The target is the GIY-YIG domain of UvrABC system protein C from Coxiella burnetii.

Target sequence: TGSGVYQIQDAQGKVIYVGKARNLQKRVSSYFRRQLDSKTQAMMAQVQSIQTTITRNENEALLLEASFIKQFRPRYNV

Starting nanobody binder, numbered sequentially: EVQLLESGGGEVQPGGSLRLSCAASGFTISDDLVSWYRQAPGKQREWVSTILGNGIIKYAESVKGRFTISRDNAKNTLYLQMSSLRAEDTAVYYCAKPLSPLNINIRNPSGYDYWGQGTLVTVKP

Modelled complex:
């Protein structure tokens, strides 16, 4: 419901995608609906867990997302 | 209110087959993540299989090739077709779903908030 960042992990615990959203519930729920593009479908086939971090505002989400991408270099964030 | 009701368990000989059902109410299974878990006597709950709302299917390695997860969206019902059953498949089988998709953990029972009462599958020696 709030803004923030989400991390998608595979079965080995590796972070394979980092994203941000103004509405985390809406964004994360969309990965479970039909009509995913082929890249997103490939990513979701590997999913083991999703973790979210709520932020105070969208600017904090943007900065945190950038930090996680730099730290984890997730496969699907290219 | 969310409810999950398993059925179809019973006794079967090794190599036999059973089909389990999980009738869901209070949510739409095609919009959600729903999993099968099992618990053998004296053991922790073990992940068996998951179908995501988008239709992506996952299996535990121990059941891959022998079990098939499926669903009937019109009946809002999840199925587990079990074949080539072995003694180690003896367990109470549960279906489960998380409260929300925000913090999921597919292979860990702590990631699930709604559980059915279970249905017993016994594979005779």
């Amino acid at each position: 419901t709030g803004s923030g960042v989400y991390q998608i992990q595979d079965a080995q615990g590796k972070v394979i995608y980092v994203g941000k959203a103004r509405n985390l519930q809406k964004r994360v729920s969309s990965y479970f609906r039909r009509q995913l593009d082929s890249k997103t479908q490939a990513m979701m086939a590997q999913v083991q867990s999703i973790q979210t971090t709520i932020t105070r505002n969208e600017n904090e989400a943007l900065l945190l997302e950038a930090s996680f991408i730099k730290q984890f270099r997730p496969r699907y964030n290219v | 209110e969310v409810q999950l009701l398993e059925s179809g368990g019973g006794e079967v000989q090794p190599g036999g087959s059973l089909r389990l059902s999980c009738a869901a109410s209070g949510f739409t299974i095609s919009d959600d993540l729903v999993s099968w878990y099992r618990q053998a006597p004296g053991k922790q709950r073990e992940w068996v299989s998951t179908i995501l709302g988008n239709g992506i299917i996952k299996y535990a390695e121990s059941v891959k090739g022998r079990f098939t997860i499926s669903r009937d969206n019109a009946k809002n019902t999840l199925y587990l077709q079990m074949s080539s059953l072995r003694a180690e498949d003896t367990a109470v089988y549960y279906c489960a779903k998380p409260l929300s998709p925000l913090n999921i953990n597919i292979r860990n029972p702590s990631g699930y908030d709604y559980w059915g009462q279970g249905t017993l599958v016994t594979v005779k020696p």

All structures and binding outcomes described here are computed predictions, not measurements.

## Mutant 1: K58F and I104V

The K58F and I104V substitutions reduce predicted affinity for the target. In the binder's CDR2, Lys58 hydrogen-bonds to the backbone of target Met44, Ala45 and Val47, whereas Phe58 only rests against Met44 and Ala45. In CDR3, the shorter Val104 keeps its contact with target Phe32 and its backbone bond to Ile50, but no longer packs against Ser49 or Ile50. Either loss could be responsible, and the starting design is retained.

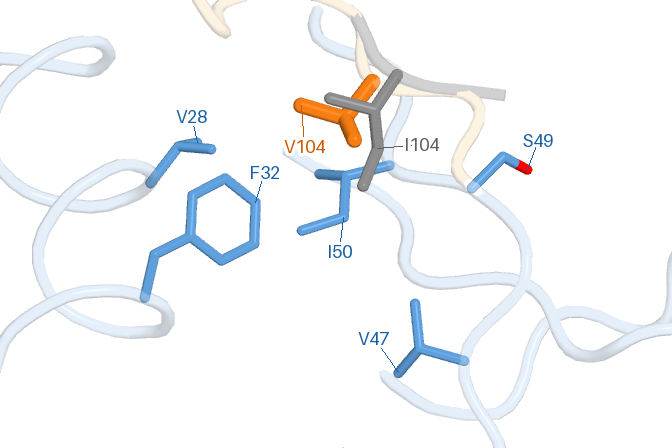
I104V beside target Phe32, Ser49 and Ile50, with the old side chain in gray, the new one in orange and target residues in blue. Dashes in these pictures mark polar contacts in a single prediction; some don't hold up in repeat predictions, and the text doesn't count them.

## Mutant 2: S30L and K58F

If the binder is given S30L and K58F, it will likely bind the target worse. Binder position 30, in CDR1, makes no lasting contact as either serine or leucine. Phe58 again trades hydrogen bonds for packing against target Met44 and Ala45. This is the likelier cause, since a lysine amine suits the backbone carbonyls exposed at a helix end and a phenyl ring cannot replace it. Neither mutation is kept.

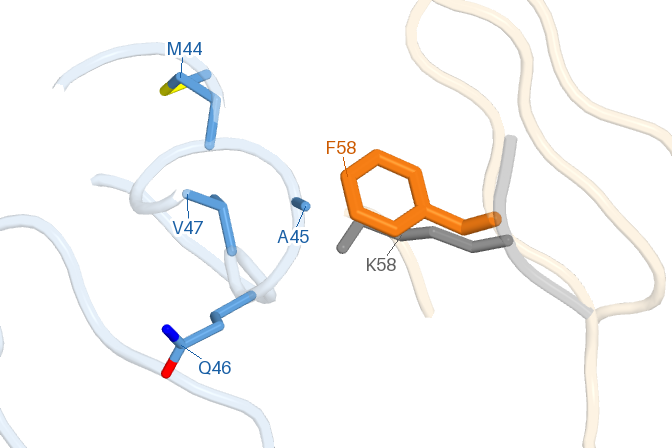
K58F with target Met44, Ala45 and Val47.

## Mutant 3: L52W, R107Y and N108S

The binder is altered by L52W, R107Y and N108S, and its predicted grip loosens. Trp52 keeps contact with target Phe32 and adds Met44. Tyr107 reaches target Ala11 but lacks the arginine's hydrogen bond to Gln48, while Ser108 gives up a glancing contact with that glutamine. Binder Asn105 also loses its bond to Gln48. The cost cannot be assigned to one mutation, and the set is dropped.

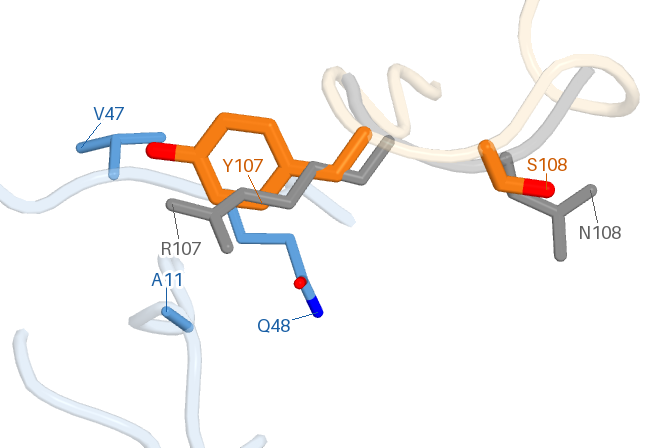
R107Y and N108S with target Ala11, Val47 and Gln48.

## Mutant 4: G53R and I106T

The G53R and I106T substitutions greatly reduce predicted affinity. Beforehand, binder Gly53 grazes target Phe32, and binder Ile106 lies against target Val47 and Gln48. The mutant cannot be placed reliably on the target, so its contacts offer no explanation. Crowding by arginine and loss of hydrophobic surface with threonine are both plausible. The starting design stands.

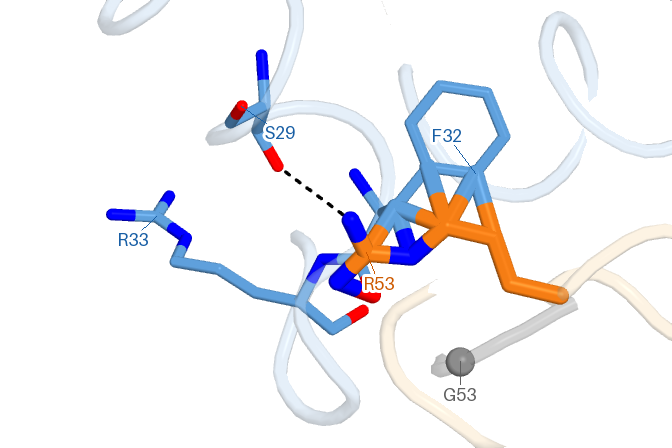
G53R with target Ser29, Phe32 and Arg33.

## Mutant 5: L33M

Given L33M, the binder will likely bind the target about as well as before. Leu33 packs against target Phe32, whereas Met33 finds no steady partner. Binder Asn105 also loses its bond to target Gln48, and binder Ile106 its contact with target Val47. These losses appear tolerable here, but the mutation is not adopted.

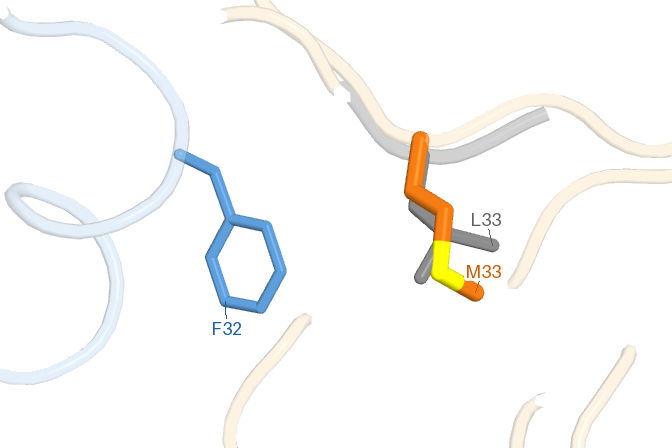
L33M with target Phe32.

## Mutant 6: S30F and N54W

Altering the binder by S30F and N54W leaves its modelled grip much as it was. Phe30 only brushes target Phe32. Trp54 preserves the backbone bond to Phe32, exchanges a bond to the backbone of target Tyr31 for one to Arg34, and lies across Arg34, Gln35, Leu36 and Gln41. This mostly loop surface seems to accommodate a large ring without rewarding it. Neither mutation is carried forward.

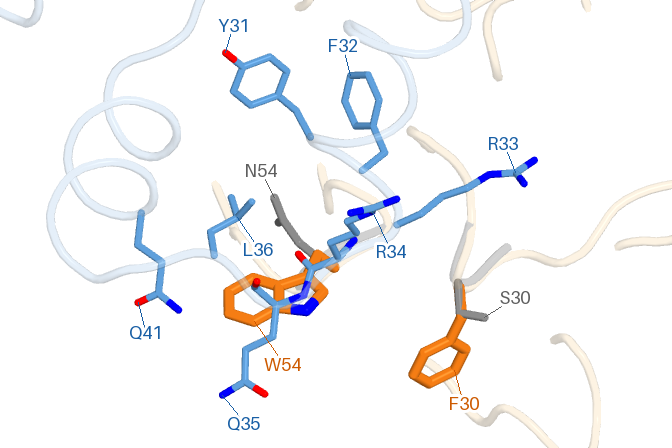
N54W and S30F with target Tyr31, Phe32, Arg34, Gln35, Leu36 and Gln41.

## Mutant 7: K58L and N103V

The K58L and N103V substitutions lower computed affinity. Leu58 touches target Ala45 but cannot form the lysine's hydrogen bonds. Binder Asn103 bonds to both the backbone and side chain of target Thr52, whereas Val103 merely skims Ile50 and Thr52. Both mutations remove polar interactions, and the result fits a preference for lysine at position 58 without isolating it. Both are discarded.

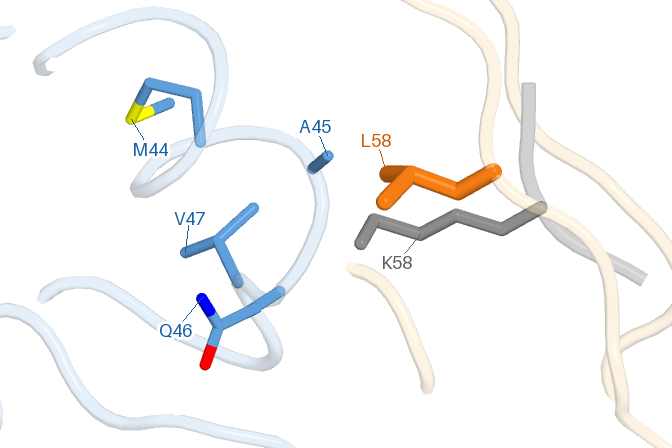
K58L with target Met44, Ala45 and Val47.

## Mutant 8: P101L and I104V

If the binder is given P101L and I104V, it will likely bind the target better. Leu101 contacts target Ser29 and Phe32, as proline did, while Val104 again sheds packing against target Ser49 and Ile50. Binder Asp31 and Asn54 gain hydrogen bonds to target Arg33 and Arg34, respectively, but these also appear in mutants predicted to bind worse. Leucine may fit the helix surface better, although the contacts do not establish this. This mutant becomes the best design so far.

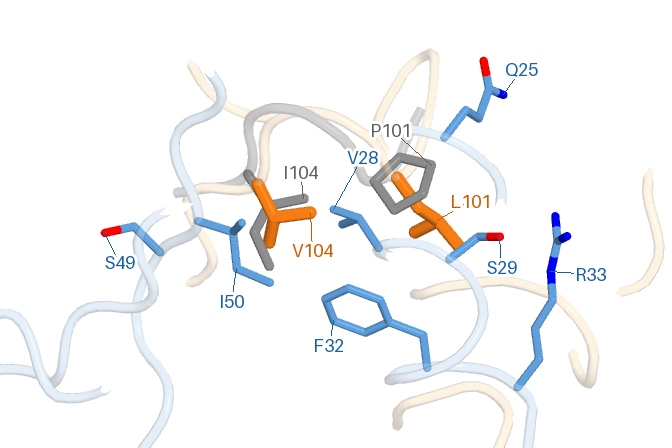
I104V and P101L with target Ser29, Phe32, Ser49 and Ile50.

## Mutant 9: L52Y and N103V

The best design so far is altered by L52Y and N103V, and its predicted grip stays about the same. Tyr52 retains target Phe32 and adds both packing against Met44 and a bond to its backbone. Meanwhile, binder Lys58 loses its bonds to target Met44 and Ala45, and Val103 forfeits those to target Thr52. Gains and losses may cancel, and neither mutation is kept.

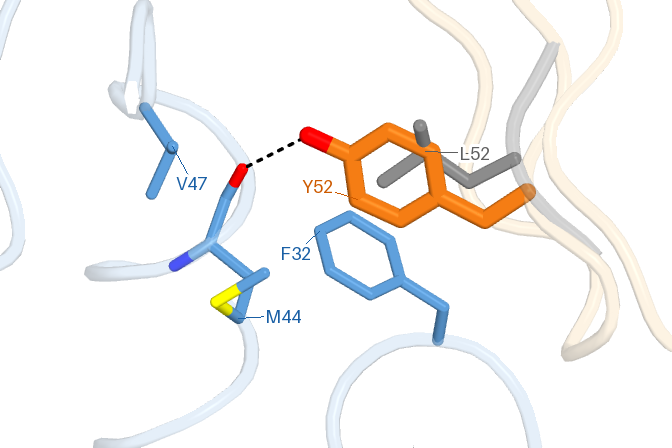
L52Y with target Phe32, Met44 and Val47.

## Mutant 10: R107Y

The R107Y substitution slightly enhances predicted affinity. In the best design so far, Arg107 simply rests against target Gln48. Tyrosine holds that contact and extends to target Ala11, whose small nonpolar side chain plausibly suits an aromatic ring. Binder Lys58 gains packing against target Ala45, while binder Asn105 loses its bond to Gln48. R107Y is carried forward with P101L and I104V.

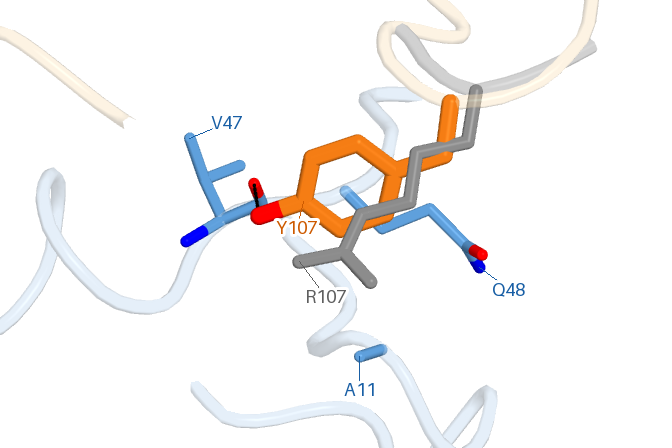
R107Y with target Ala11, Val47 and Gln48.

## Mutant 11: D31Y and I56W

With D31Y and I56W, the binder is expected to bind far worse. Binder Tyr31 keeps the backbone bond to target Arg33 and adds packing there. Trp56 retains target Gln41 and reaches Ala45, while binder Lys58 loses its packing against Ala45 and its bond to target Val47. Binder Ile106 also stops packing against target Gln48. The bulky indole may displace the lysine, though its effect is not isolated. Both mutations are dropped.

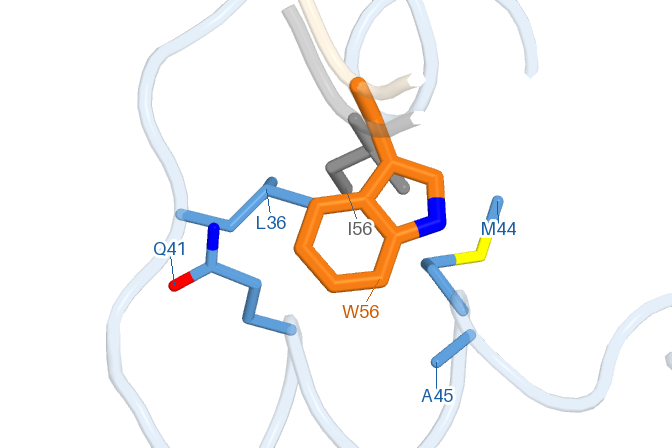
I56W with target Gln41, Met44 and Ala45.

## Mutant 12: K58F, N103S and N105R

The binder is altered by K58F, N103S and N105R. Its modelled grip is thereby greatly loosened. Phe58 lies against target Ala45 and Val47 without hydrogen bonding, and Ser103 loses the asparagine's bonds to target Thr52. Arg105, like the asparagine it replaces, has only marginal contact with target Gln48 and Ser49. Removing polar anchors in both CDR2 and CDR3 may explain the size of the drop. None of the mutations is retained.

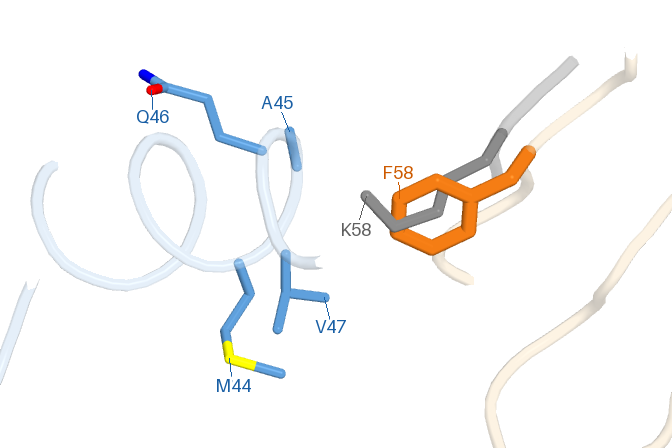
K58F with target Met44, Ala45, Gln46 and Val47.

## Mutant 13: D31Y, N54M and N105Y

Together, D31Y, N54M and N105Y are roughly neutral for predicted affinity. Binder Tyr31 replaces a hydrogen bond to target Arg33 with packing. Met54 gives up bonds to the backbone of target Tyr31, Phe32 and Arg34 and lies against Arg33 and Arg34, while Tyr105 settles onto target Gln48. The added packing may offset the lost bonds. The best design so far is unchanged.

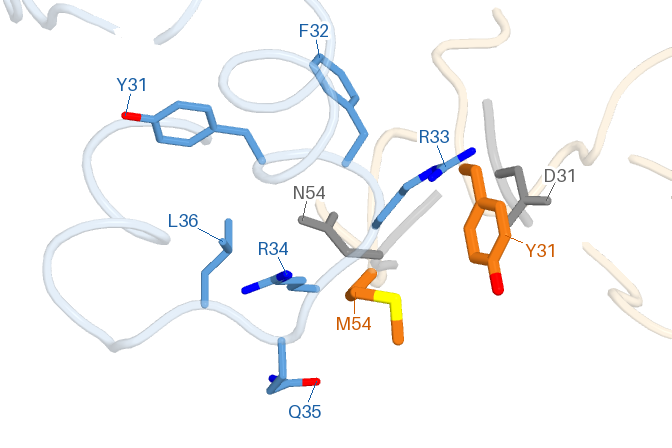
N54M and D31Y with target Tyr31, Phe32, Arg33 and Arg34.

## Mutant 14: D31T, I57T and V104M

If the binder is given D31T, I57T and V104M, it will likely bind the target better. Met104 keeps the contact with target Phe32 and the backbone bond to Ile50, and restores the packing against Ser49 and Ile50 that valine lacks. Thr31 packs against target Arg33 in place of a hydrogen bond, and binder position 57 has no stable contact before or after. Binder Ile56 and Leu102 also regain target Met44 and Val28, respectively.

The long, flexible methionine may better fill the space between the target's helix and strand, but its contribution is not isolated. All three mutations enter the best design so far.

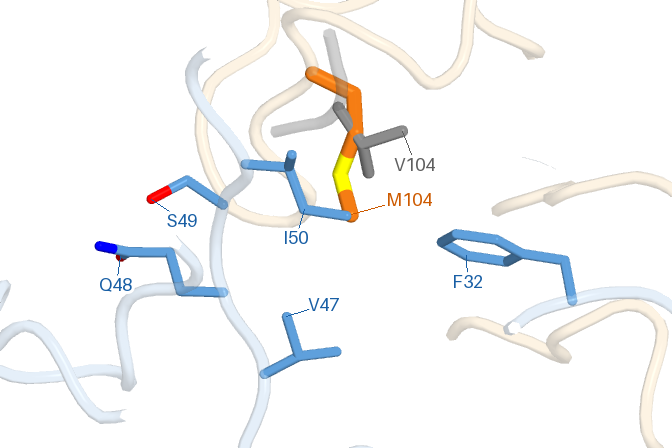
V104M with target Phe32, Ser49 and Ile50.

## Mutant 15: N103Q

The binder is altered by N103Q, and its computed grip is essentially unchanged. The longer Gln103 still bonds to the backbone of target Thr52 but not to its side chain, which suggests that the side-chain bond is dispensable here. Binder Asn54 and Ile56 pick up contacts with target Arg34 and Gln41, respectively. Asn103 stays.

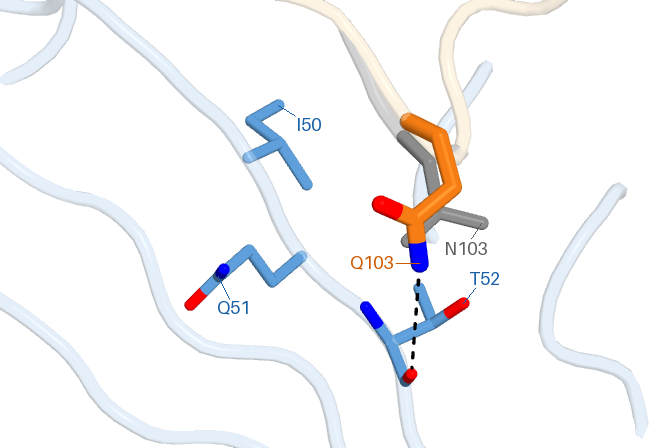
N103Q with target Ile50, Gln51 and Thr52.

## Mutant 16: T31E and I106Q

The T31E and I106Q substitutions sharply reduce predicted affinity. Glu31 packs against target Arg33 as threonine does. Gln106 keeps the backbone pairing with target Gln48 but replaces packing against Val47 with a bond to its backbone. Neighboring binder residues Asn105 and Tyr107 lose packing against target Gln48 and Ala11, respectively. A polar side chain may unsettle this stretch of CDR3, although Glu31 could contribute. Neither mutation is adopted.

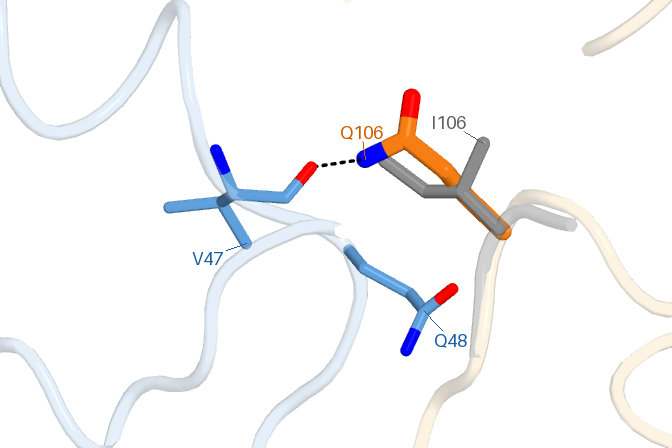
I106Q with target Val47 and Gln48.

## Mutant 17: N54L, L101W and I106V

Given N54L, L101W and I106V, the binder is predicted to bind far worse. Leu54 loses the bonds to the backbone of target Tyr31 and Phe32 and shifts to Arg34 and Gln35. Trp101 contacts target Ser29 as well as Phe32, and the shorter Val106 no longer reaches target Val47. Binder Asn103 also loses its bonds to target Thr52. With losses in both loops, no single cause can be named, and the mutations are discarded.

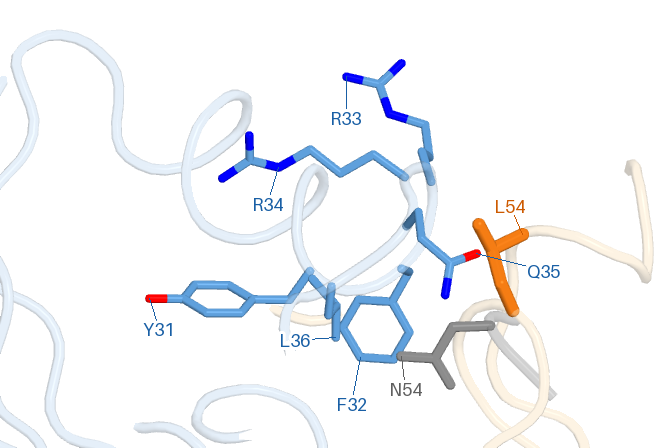
N54L with target Tyr31, Phe32, Arg34 and Gln35.

## The final design and the target's preferences

The best design overall is mutant 14, which is predicted to bind far better than the starting nanobody and differs from it by D31T, I57T, P101L, I104M and R107Y.

Final sequence: EVQLLESGGGEVQPGGSLRLSCAASGFTISTDLVSWYRQAPGKQREWVSTILGNGITKYAESVKGRFTISRDNAKNTLYLQMSSLRAEDTAVYYCAKPLSLLNMNIYNPSGYDYWGQGTLVTVKP

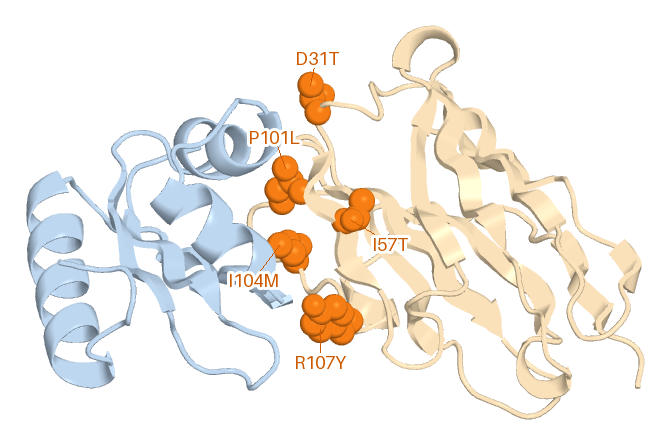
The whole final complex, with the target in pale blue, the binder in pale orange and side chains that differ from the start as orange spheres.

The final interface is modelled with confidence. The predictions favor a binder that surrounds target Phe32 with hydrophobic side chains, here Leu33, Leu52, Leu101 and Met104, while binder Leu102 covers target Leu24, Gln25, Val28 and Thr52. CDR3 pairs with the target strand through backbone bonds from positions 104 and 106 to Ile50 and Gln48. Along this stretch, the favored binder side chains are methionine at 104, isoleucine at 106 against target Val47, and tyrosine at 107 against target Ala11. Only the tyrosine's slight benefit is shown by a single mutation.

Among polar contacts, the predictions most consistently favor binder Lys58 bonding to the target backbone around Met44, Ala45 and Val47. Binder Asn54 and Asn103 bond to target Tyr31 and Phe32 and to Thr52, respectively, but each can be replaced in some combinations at little predicted cost.

The predictions argue against a nonpolar residue at binder position 58 and a shorter or polar one at 106, and more tentatively against arginine at 53 or tryptophan at 56. Each of these appears only alongside other mutations, so the individual penalties remain inferences.